Fitting a nanobody to the loops and helices of a DUF3887 protein

A tyrosine, with its broad ring and polar tip, is the landmark of this site on a DUF3887 domain-containing protein from Massilia. It lies in a loop, and around it are a phenylalanine, a leucine and a scattering of acidic and basic side chains. The binder set against this surface was a nanobody of 120 residues. All structures and binding effects described here were predicted by computation, and none was measured at the bench.

Target sequence: MMRSTMRLCCPILLAILTLSGCWLNSVEDQARKLGQRKFTPAAWGSASQVERAEMTASFLDQYDTKNFTRKDIEALLGTQTGYYDYDSNIVYVVGPDTVKNMYGKGYLLIFEANKNNGKIDKVFFDPEVQ

Starting nanobody sequence: QVQLQESGGGLVQPGGSLRLSCAASGSDSILFDMGWYRQDPGKGRELVALITIGGDTDYAGSVKGRFTISRDNAKNTVYLEMSSLKPEDTAVYYCNARLWLKGSSGNEFWGQGTQVTVSS

Co-folded model of the target and the binder:
Amino acid sequence: MMRSTMRLCCPILLAILTLSGCWLNSVEDQARKLGQRKFTPAAWGSASQVERAEMTASFLDQYDTKNFTRKDIEALLGTQTGYYDYDSNIVYVVGPDTVKNMYGKGYLLIFEANKNNGKIDKVFFDPEVQ
Amino acid sequence: QVQLQESGGGLVQPGGSLRLSCAASGSDSILFDMGWYRQDPGKGRELVALITIGGDTDYAGSVKGRFTISRDNAKNTVYLEMSSLKPEDTAVYYCNARLWLKGSSGNEFWGQGTQVTVSS
Repeated sequence: MMRSTMRLCCPILLAILTLSGCWLNSVEDQARKLGQRKFTPAAWGSASQVERAEMTASFLDQYDTKNFTRKDIEALLGTQTGYYDYDSNIVYVVGPDTVKNMYGKGYLLIFEANKNNGKIDKVFFDPEVQ
Repeated sequence: QVQLQESGGGLVQPGGSLRLSCAASGSDSILFDMGWYRQDPGKGRELVALITIGGDTDYAGSVKGRFTISRDNAKNTVYLEMSSLKPEDTAVYYCNARLWLKGSSGNEFWGQGTQVTVSS
């Protein structure tokens, strides 16, 4: 499977990539691989870990979370369910238990906060969704 | 489509109080940053108060200590409690909602406005 949007990627040995034309694996593209179930805060709140993965693309399409605070994220996604690196980060475990991360099972959906102001400046998965 | 409906405006004496409400409909349970703006005839709209999805607030200096913004996320409604009202608070008050969509700088939605008149 290869990512798309802005860039075209195939087996590197057989392709010439132009511009930024290597494959793109944005957090949004990764989330779409997990599903396209509609996100609402209520549906997320009652969802299983697997169902939350299926809603993540919809969440990221509805909300540009750059410069959100922890309180903004928690109002949408509730109490965090995972951990990554620093207490300032806001982390949700999503997806199936067949996936492994450094701390346990599932994908970590990480809202990385800027340590100086506490606002979100990056959203990513660990491990990456292939 | 998101629609905003203001209520609670009216005529009040100086020193009085009013409570404005703004209910969002058509939003499919989407939450927004919300706020209140006001406008004198012939002038632009000025910010009165903001409240984020998470509940953080900001106020114009002229209303700090007299006005309180709050929200009920379950009803997708924002409130403005106005106390110690002054004649200079007379204006049309507009509800604003800002939705932060991926790939855009944010969509704004405005209510039709509600008149607040402070006079004896």

Residues are numbered sequentially along each chain, not by an antibody convention. In the starting model, all three of the nanobody's binding loops reached the target. In CDR1, D28 formed a salt bridge with target K38, S29 rested on target T40, and I30 lay against the landmark tyrosine, Y63. Binder L31 hydrogen-bonded to that tyrosine through its backbone and packed against target L76.

In CDR2, T52 and the backbone of G54 were hydrogen-bonded to target D72, I53 covered target F68 and L76, and D56 paired with target K71. In CDR3, W100 lay on target F68 and shared a backbone hydrogen bond with target D64, L101 touched target Q62, and K102 reached target D61 and formed a salt bridge with target E28. Each variant was built from the working design, the best one up to that point, and compared with it. All mutations were in the nanobody.

The first variant combined I30A and F32P in CDR1, and predicted affinity fell sharply. No reliable bound structure emerged. Alanine removed most of the side chain that had lain against target Y63. F32 had no lasting contact with the target, but proline restricts the backbone and cannot donate a backbone hydrogen bond, so it may have distorted the loop beside L31. The two effects could not be separated, and the starting design was kept.

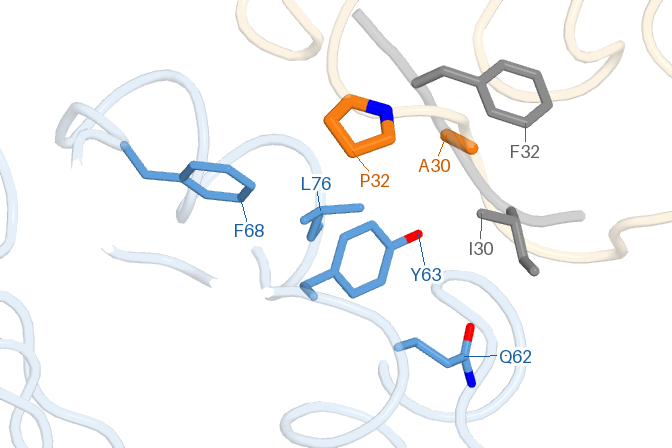
I30A and F32P near target Q62, Y63, F68 and L76, with old side chains in gray, new ones in orange and target residues in blue. In every panel, a dashed line is a polar contact in that particular model; the text counts only contacts that most of the models share.

I30F, tried alone, gave a predicted loss. The isoleucine had packed against target Y63, whereas the phenylalanine variant could not be placed on the target with confidence. An aromatic ring might seem a natural partner for tyrosine, but this one was probably too large or too rigid for the space. The mutation was dropped.

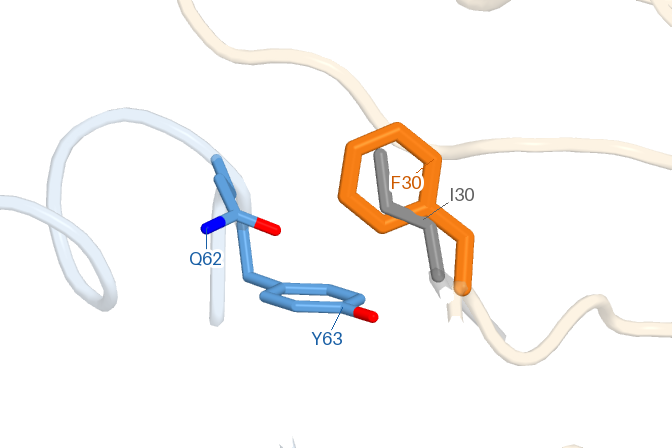
I30F beside target Q62 and Y63.

Pairing I30A with T52R in CDR2 lowered predicted affinity. Again the binding geometry was uncertain. Arginine could in principle form a salt bridge with target D72, but it is much longer than the threonine that had hydrogen-bonded to that carboxylate. Because the packing of I30 on target Y63 was cut back at the same time, neither mutation could be blamed alone, and neither was kept.

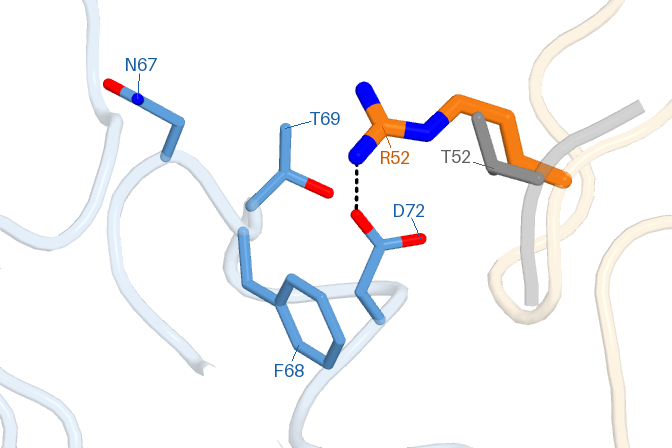
T52R among target N67, F68, T69 and D72.

With D56N in CDR2, predicted affinity fell. The aspartate had formed a salt bridge with target K71, and the asparagine hydrogen-bonded to target T69 instead. These side chains are nearly the same size and shape, so the comparison suggested that the negative charge mattered and that a neutral hydrogen bond did not make up for it. D56 stayed.

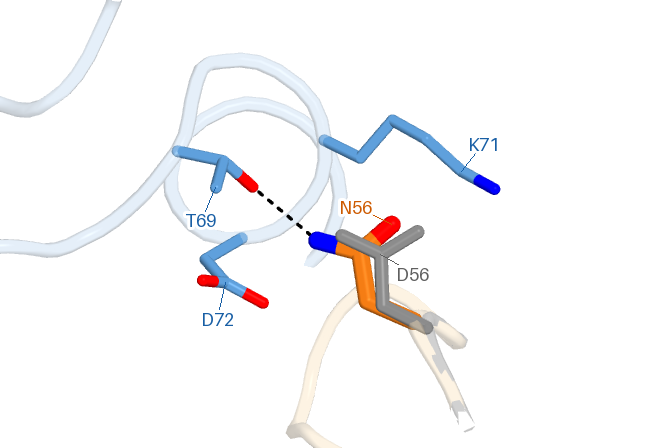
D56N with target T69, K71 and D72.

G54N, also in CDR2, brought a large predicted loss. The glycine had used its backbone to hydrogen-bond to target D72, and with asparagine there was no dependable model of the complex. Glycine lets a loop approach a surface very closely and adopt backbone angles that are difficult for other residues. Either property may have been needed here, and the glycine was retained.

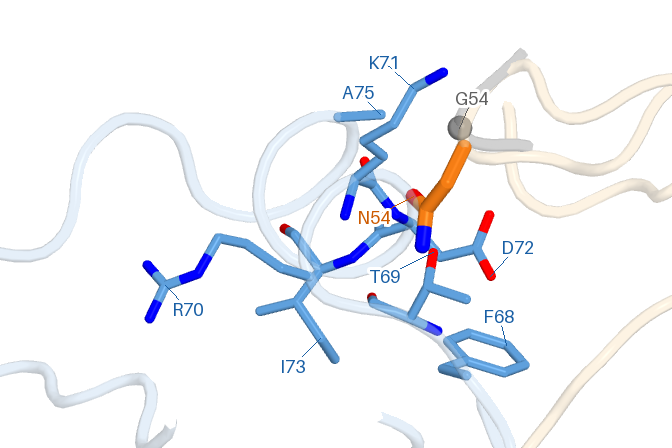
G54N, overlaid on the earlier design's pose, near target F68, T69, K71, D72 and A75.

The next variant carried I30V and G54Q, and its predicted affinity dropped steeply. It had no well-defined position on the target. Valine shortened the side chain facing target Y63, while glutamine added a long one where the backbone had met target D72. The result with G54N made position 54 the likelier cause, although the valine's share was unknown. Both mutations were discarded.

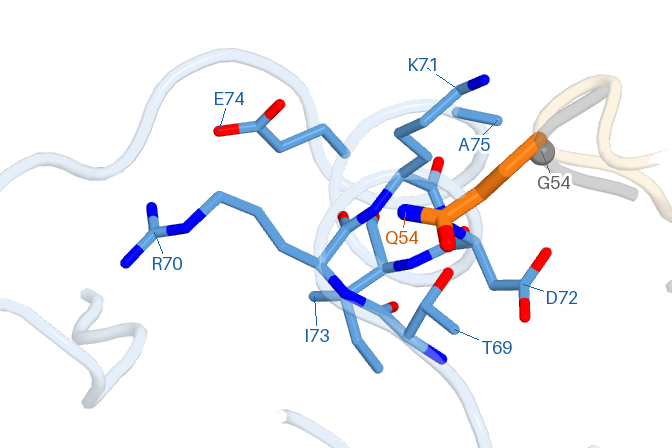
G54Q, superimposed on the earlier design's pose, near target T69, K71, D72 and A75.

G54Y on its own caused a large fall in predicted affinity. Tyrosine offered a wide surface for packing, but no credible complex was obtained to replace the one in which G54 bonded to target D72. Amides and an aromatic ring had now fared alike, which pointed to a lack of room or a strained loop more than to the wrong polarity. The starting design remained the working design.

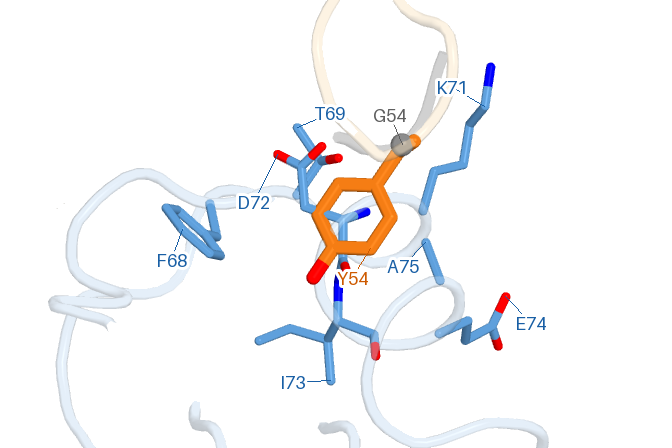
G54Y, placed on the earlier design's pose, near target F68, K71, D72 and A75.

In CDR3, L101Y raised predicted affinity. The leucine had packed against target Q62, and the tyrosine did the same. A flat ring may cover a glutamine side chain better than leucine does, and its hydroxyl is comfortable in polar surroundings, but no new partner appeared to account for the gain. This variant became the working design.

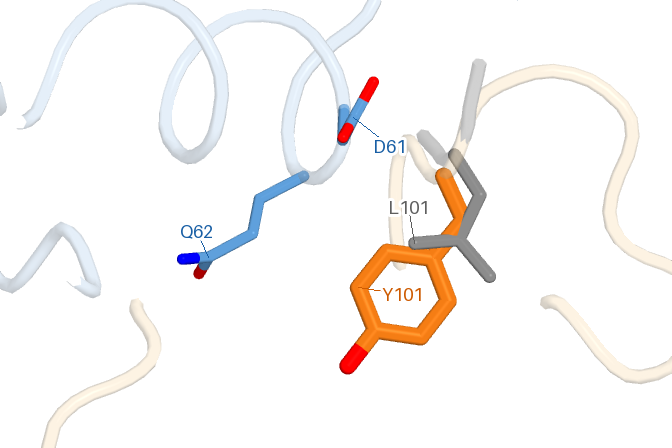
L101Y beside target D61 and Q62.

One position earlier, W100Y produced a predicted loss. The tryptophan had packed on target F68 and held a backbone-to-backbone hydrogen bond with target D64. The tyrosine only grazed target Q62, Y63, D64 and F68. This seemingly conservative exchange of rings appeared to unseat the loop, showing how a side-chain mutation can cost a backbone interaction. It was not carried forward.

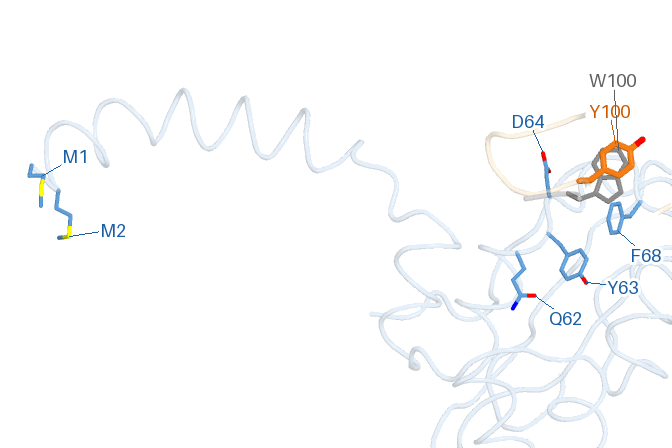
W100Y near target Q62, Y63, D64 and F68.

S29G in CDR1 and W100S in CDR3 were introduced together, and predicted affinity rose. Where S29 had packed on target T40, the glycine only brushed target T40 and P41. S100 preserved both the contact with target F68 and the backbone hydrogen bond with target D64, and added a hydrogen bond from its hydroxyl to the D64 backbone. Elsewhere, binder I30 gained contact with target Q62 and binder Y101 with target D61, while binder I53 left target F68.

A large ring was evidently not essential at position 100, where close approach to the target backbone may have counted for more. The glycine could also have helped CDR1 to settle, so the credit belonged to the pair. Both mutations entered the working design.

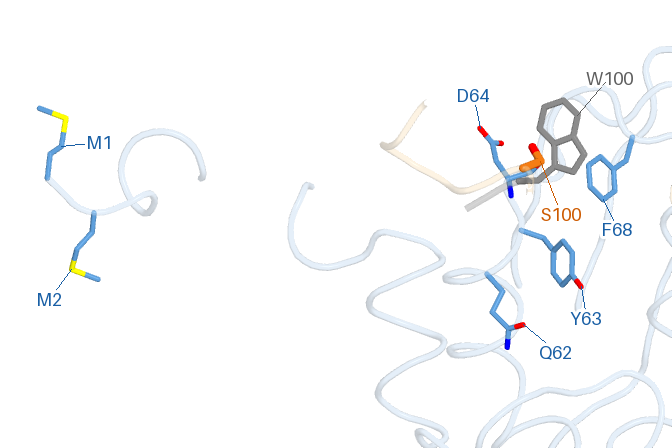
W100S near target Q62, Y63, D64 and F68.

I53L in CDR2, together with the reversion Y101L, reduced predicted affinity. I53 had been packing on target Y63 and L76, and leucine kept these partners while also reaching target F68. At position 101, however, the tyrosine had lain on target D61 and Q62, and the leucine held no consistent contact. The reversion was the more plausible cause, in line with the earlier L101Y result, but I53L was never tested alone. The working design was unchanged.

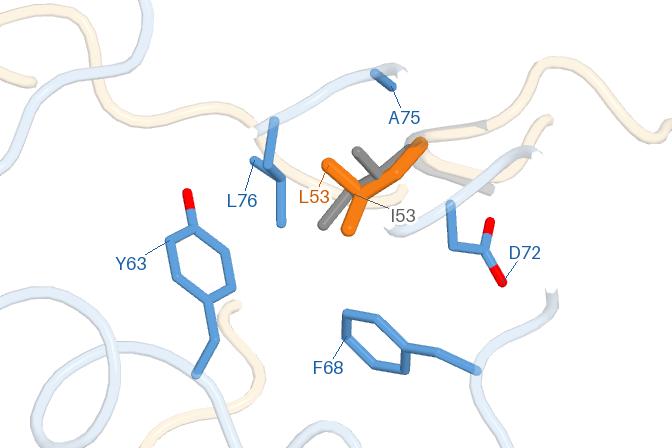
I53L among target Y63, F68, D72, A75 and L76.

A variant with L31I in CDR1 and Y101F in CDR3 showed a large predicted loss. Its bound arrangement could not be modelled with any assurance. L31 had packed on target P41 and L76 and bonded through its backbone to target Y63, and isoleucine, which branches closer to the backbone, may have upset that fit. Phenylalanine removed the hydroxyl from the ring lying on target D61 and Q62. Either mutation could have been responsible, and both were set aside.

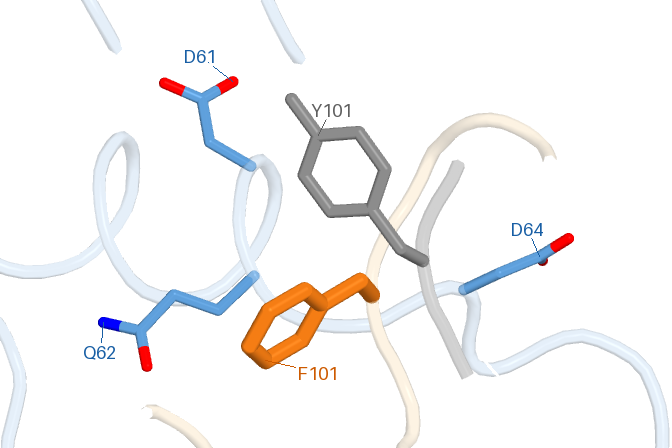
Y101F near target D61, Q62 and D64.

I30L in CDR1 gave a predicted gain. The leucine packed on target Q62 just as the isoleucine had, and the visible differences lay elsewhere. Binder K102 gained a salt bridge with target D72 and packed against target N67. Binder S100 lost its backbone-to-backbone bond with target D64, binder Y101 came away from target D61 and Q62, and binder D33 moved close to the like charge of target D72.

Moving the branch of one side chain thus seemed to shift how the whole nanobody sat, with the new salt bridge perhaps outweighing the losses. I30L was adopted into the working design.

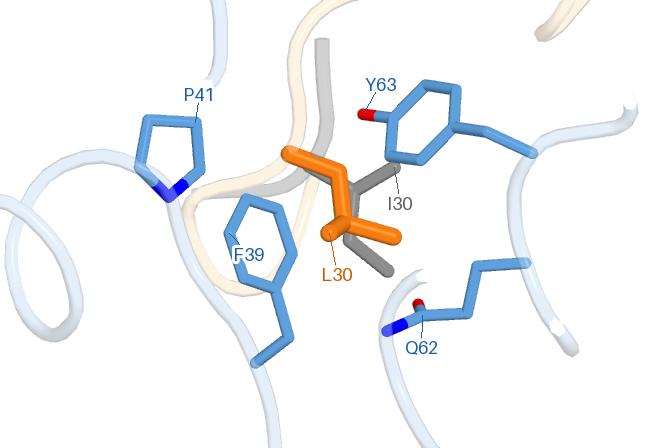
I30L with target F39, P41, Q62 and Y63.

Predicted affinity declined with D56F in CDR2. The aspartate had paired with target K71, though it also lay near the negative charge of target D72. Phenylalanine removed both the attraction and the repulsion and found no stable partner. Binder S100 gained a hydrogen bond to the backbone of target D64, but this apparently did not compensate. As with D56N, the salt bridge seemed worth keeping, and the aspartate remained.

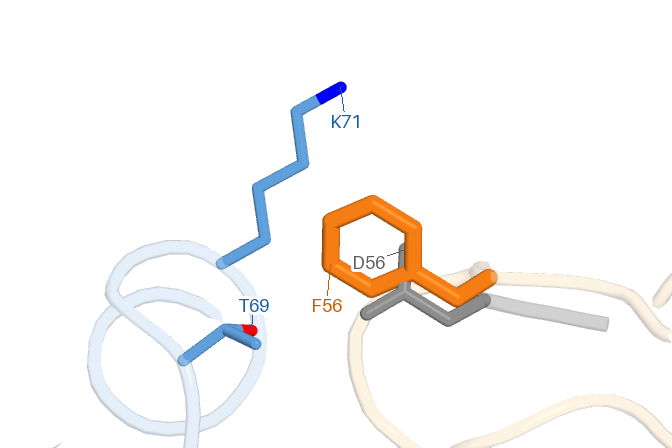
D56F beside target T69 and K71.

Combining the reversion L30I with D56Y led to a steep fall in predicted affinity. The model gave no trustworthy placement for this variant. It gave up both the leucine on target Q62 and the charge that paired with target K71. Earlier single mutations had favored each of these, so the two losses may have compounded. The variant was rejected.

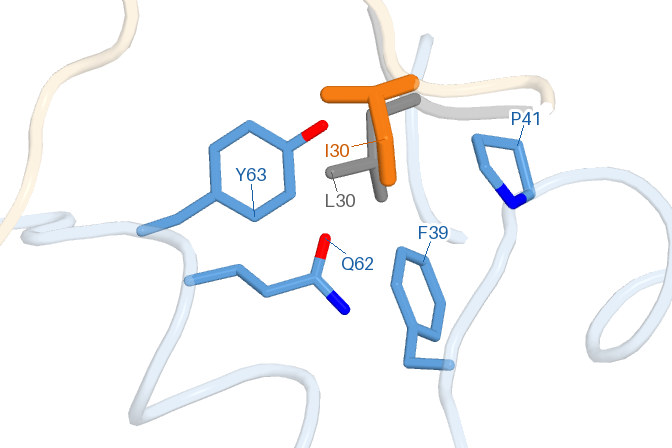
L30I with target F39, P41, Q62 and Y63.

When L30I was paired with G54S, the result was a large predicted loss. No convincing complex remained in which to follow the contacts with target Q62 and D72. Serine is among the smallest replacements for glycine, so the result fitted the view that position 54 had little tolerance for a side chain, although the reversion probably contributed. L30 and G54 were kept.

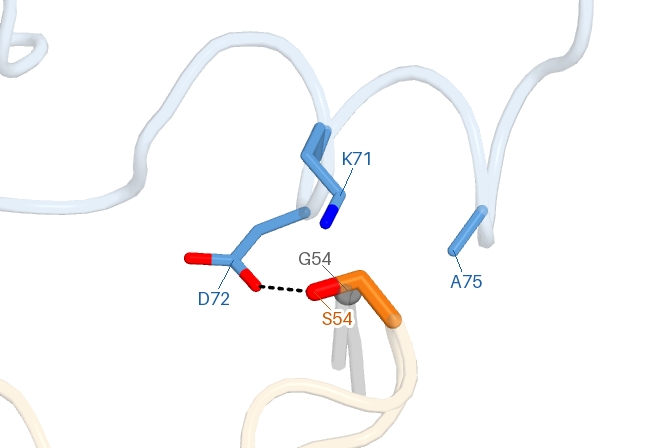
G54S near target K71, D72 and A75.

L30F, made alone, lowered predicted affinity greatly. The leucine had packed on target Q62, and the phenylalanine touched both Q62 and Y63. Meanwhile binder L99 lost its packing on target Y63, and binder K102 its contact with target N67. The ring appeared to gain surface for itself by displacing CDR3, consistent with the earlier loss from I30F. The leucine stayed.

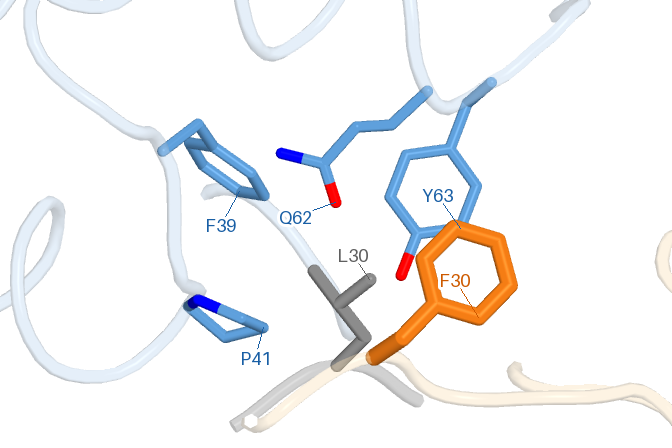
L30F with target F39, P41, Q62 and Y63.

The best design overall was therefore the one obtained with I30L. It differed from the start by S29G, I30L, W100S and L101Y, its predicted affinity was much higher, and its interface was modelled with confidence.

Final nanobody sequence: QVQLQESGGGLVQPGGSLRLSCAASGSDGLLFDMGWYRQDPGKGRELVALITIGGDTDYAGSVKGRFTISRDNAKNTVYLEMSSLKPEDTAVYYCNARLSYKGSSGNEFWGQGTQVTVSS

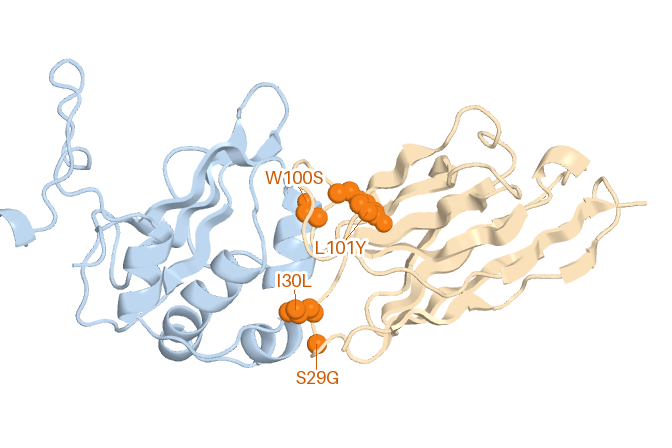
The final complex, with the target in pale blue, the nanobody in pale orange and side chains that differ from the start as orange spheres.

On this target, the predictions favored medium-sized aliphatic side chains around the central tyrosine. Binder L31, I53 and L99 covered the patch formed by target P41, Y63 and L76, with L31 also bonding to Y63 through its backbone. At binder position 30, facing target Q62, leucine was preferred to isoleucine, and both to phenylalanine. In CDR3, serine at position 100 against target F68 was favored in company with G29. Tyrosine was favored at position 101, although its direct contacts did not persist in the final model.

The charged residues of the target were best met by complementary partners: binder D28 for target K38, binder D56 for target K71, and binder K102 for target D72, which also accepted hydrogen bonds from binder T52 and the G54 backbone. Of these salt bridges, only that of D56 was probed by mutation. The predictions argued against removing that charge, against a ring at position 30, against tyrosine at position 100 and, most strongly, against replacing the glycine at position 54.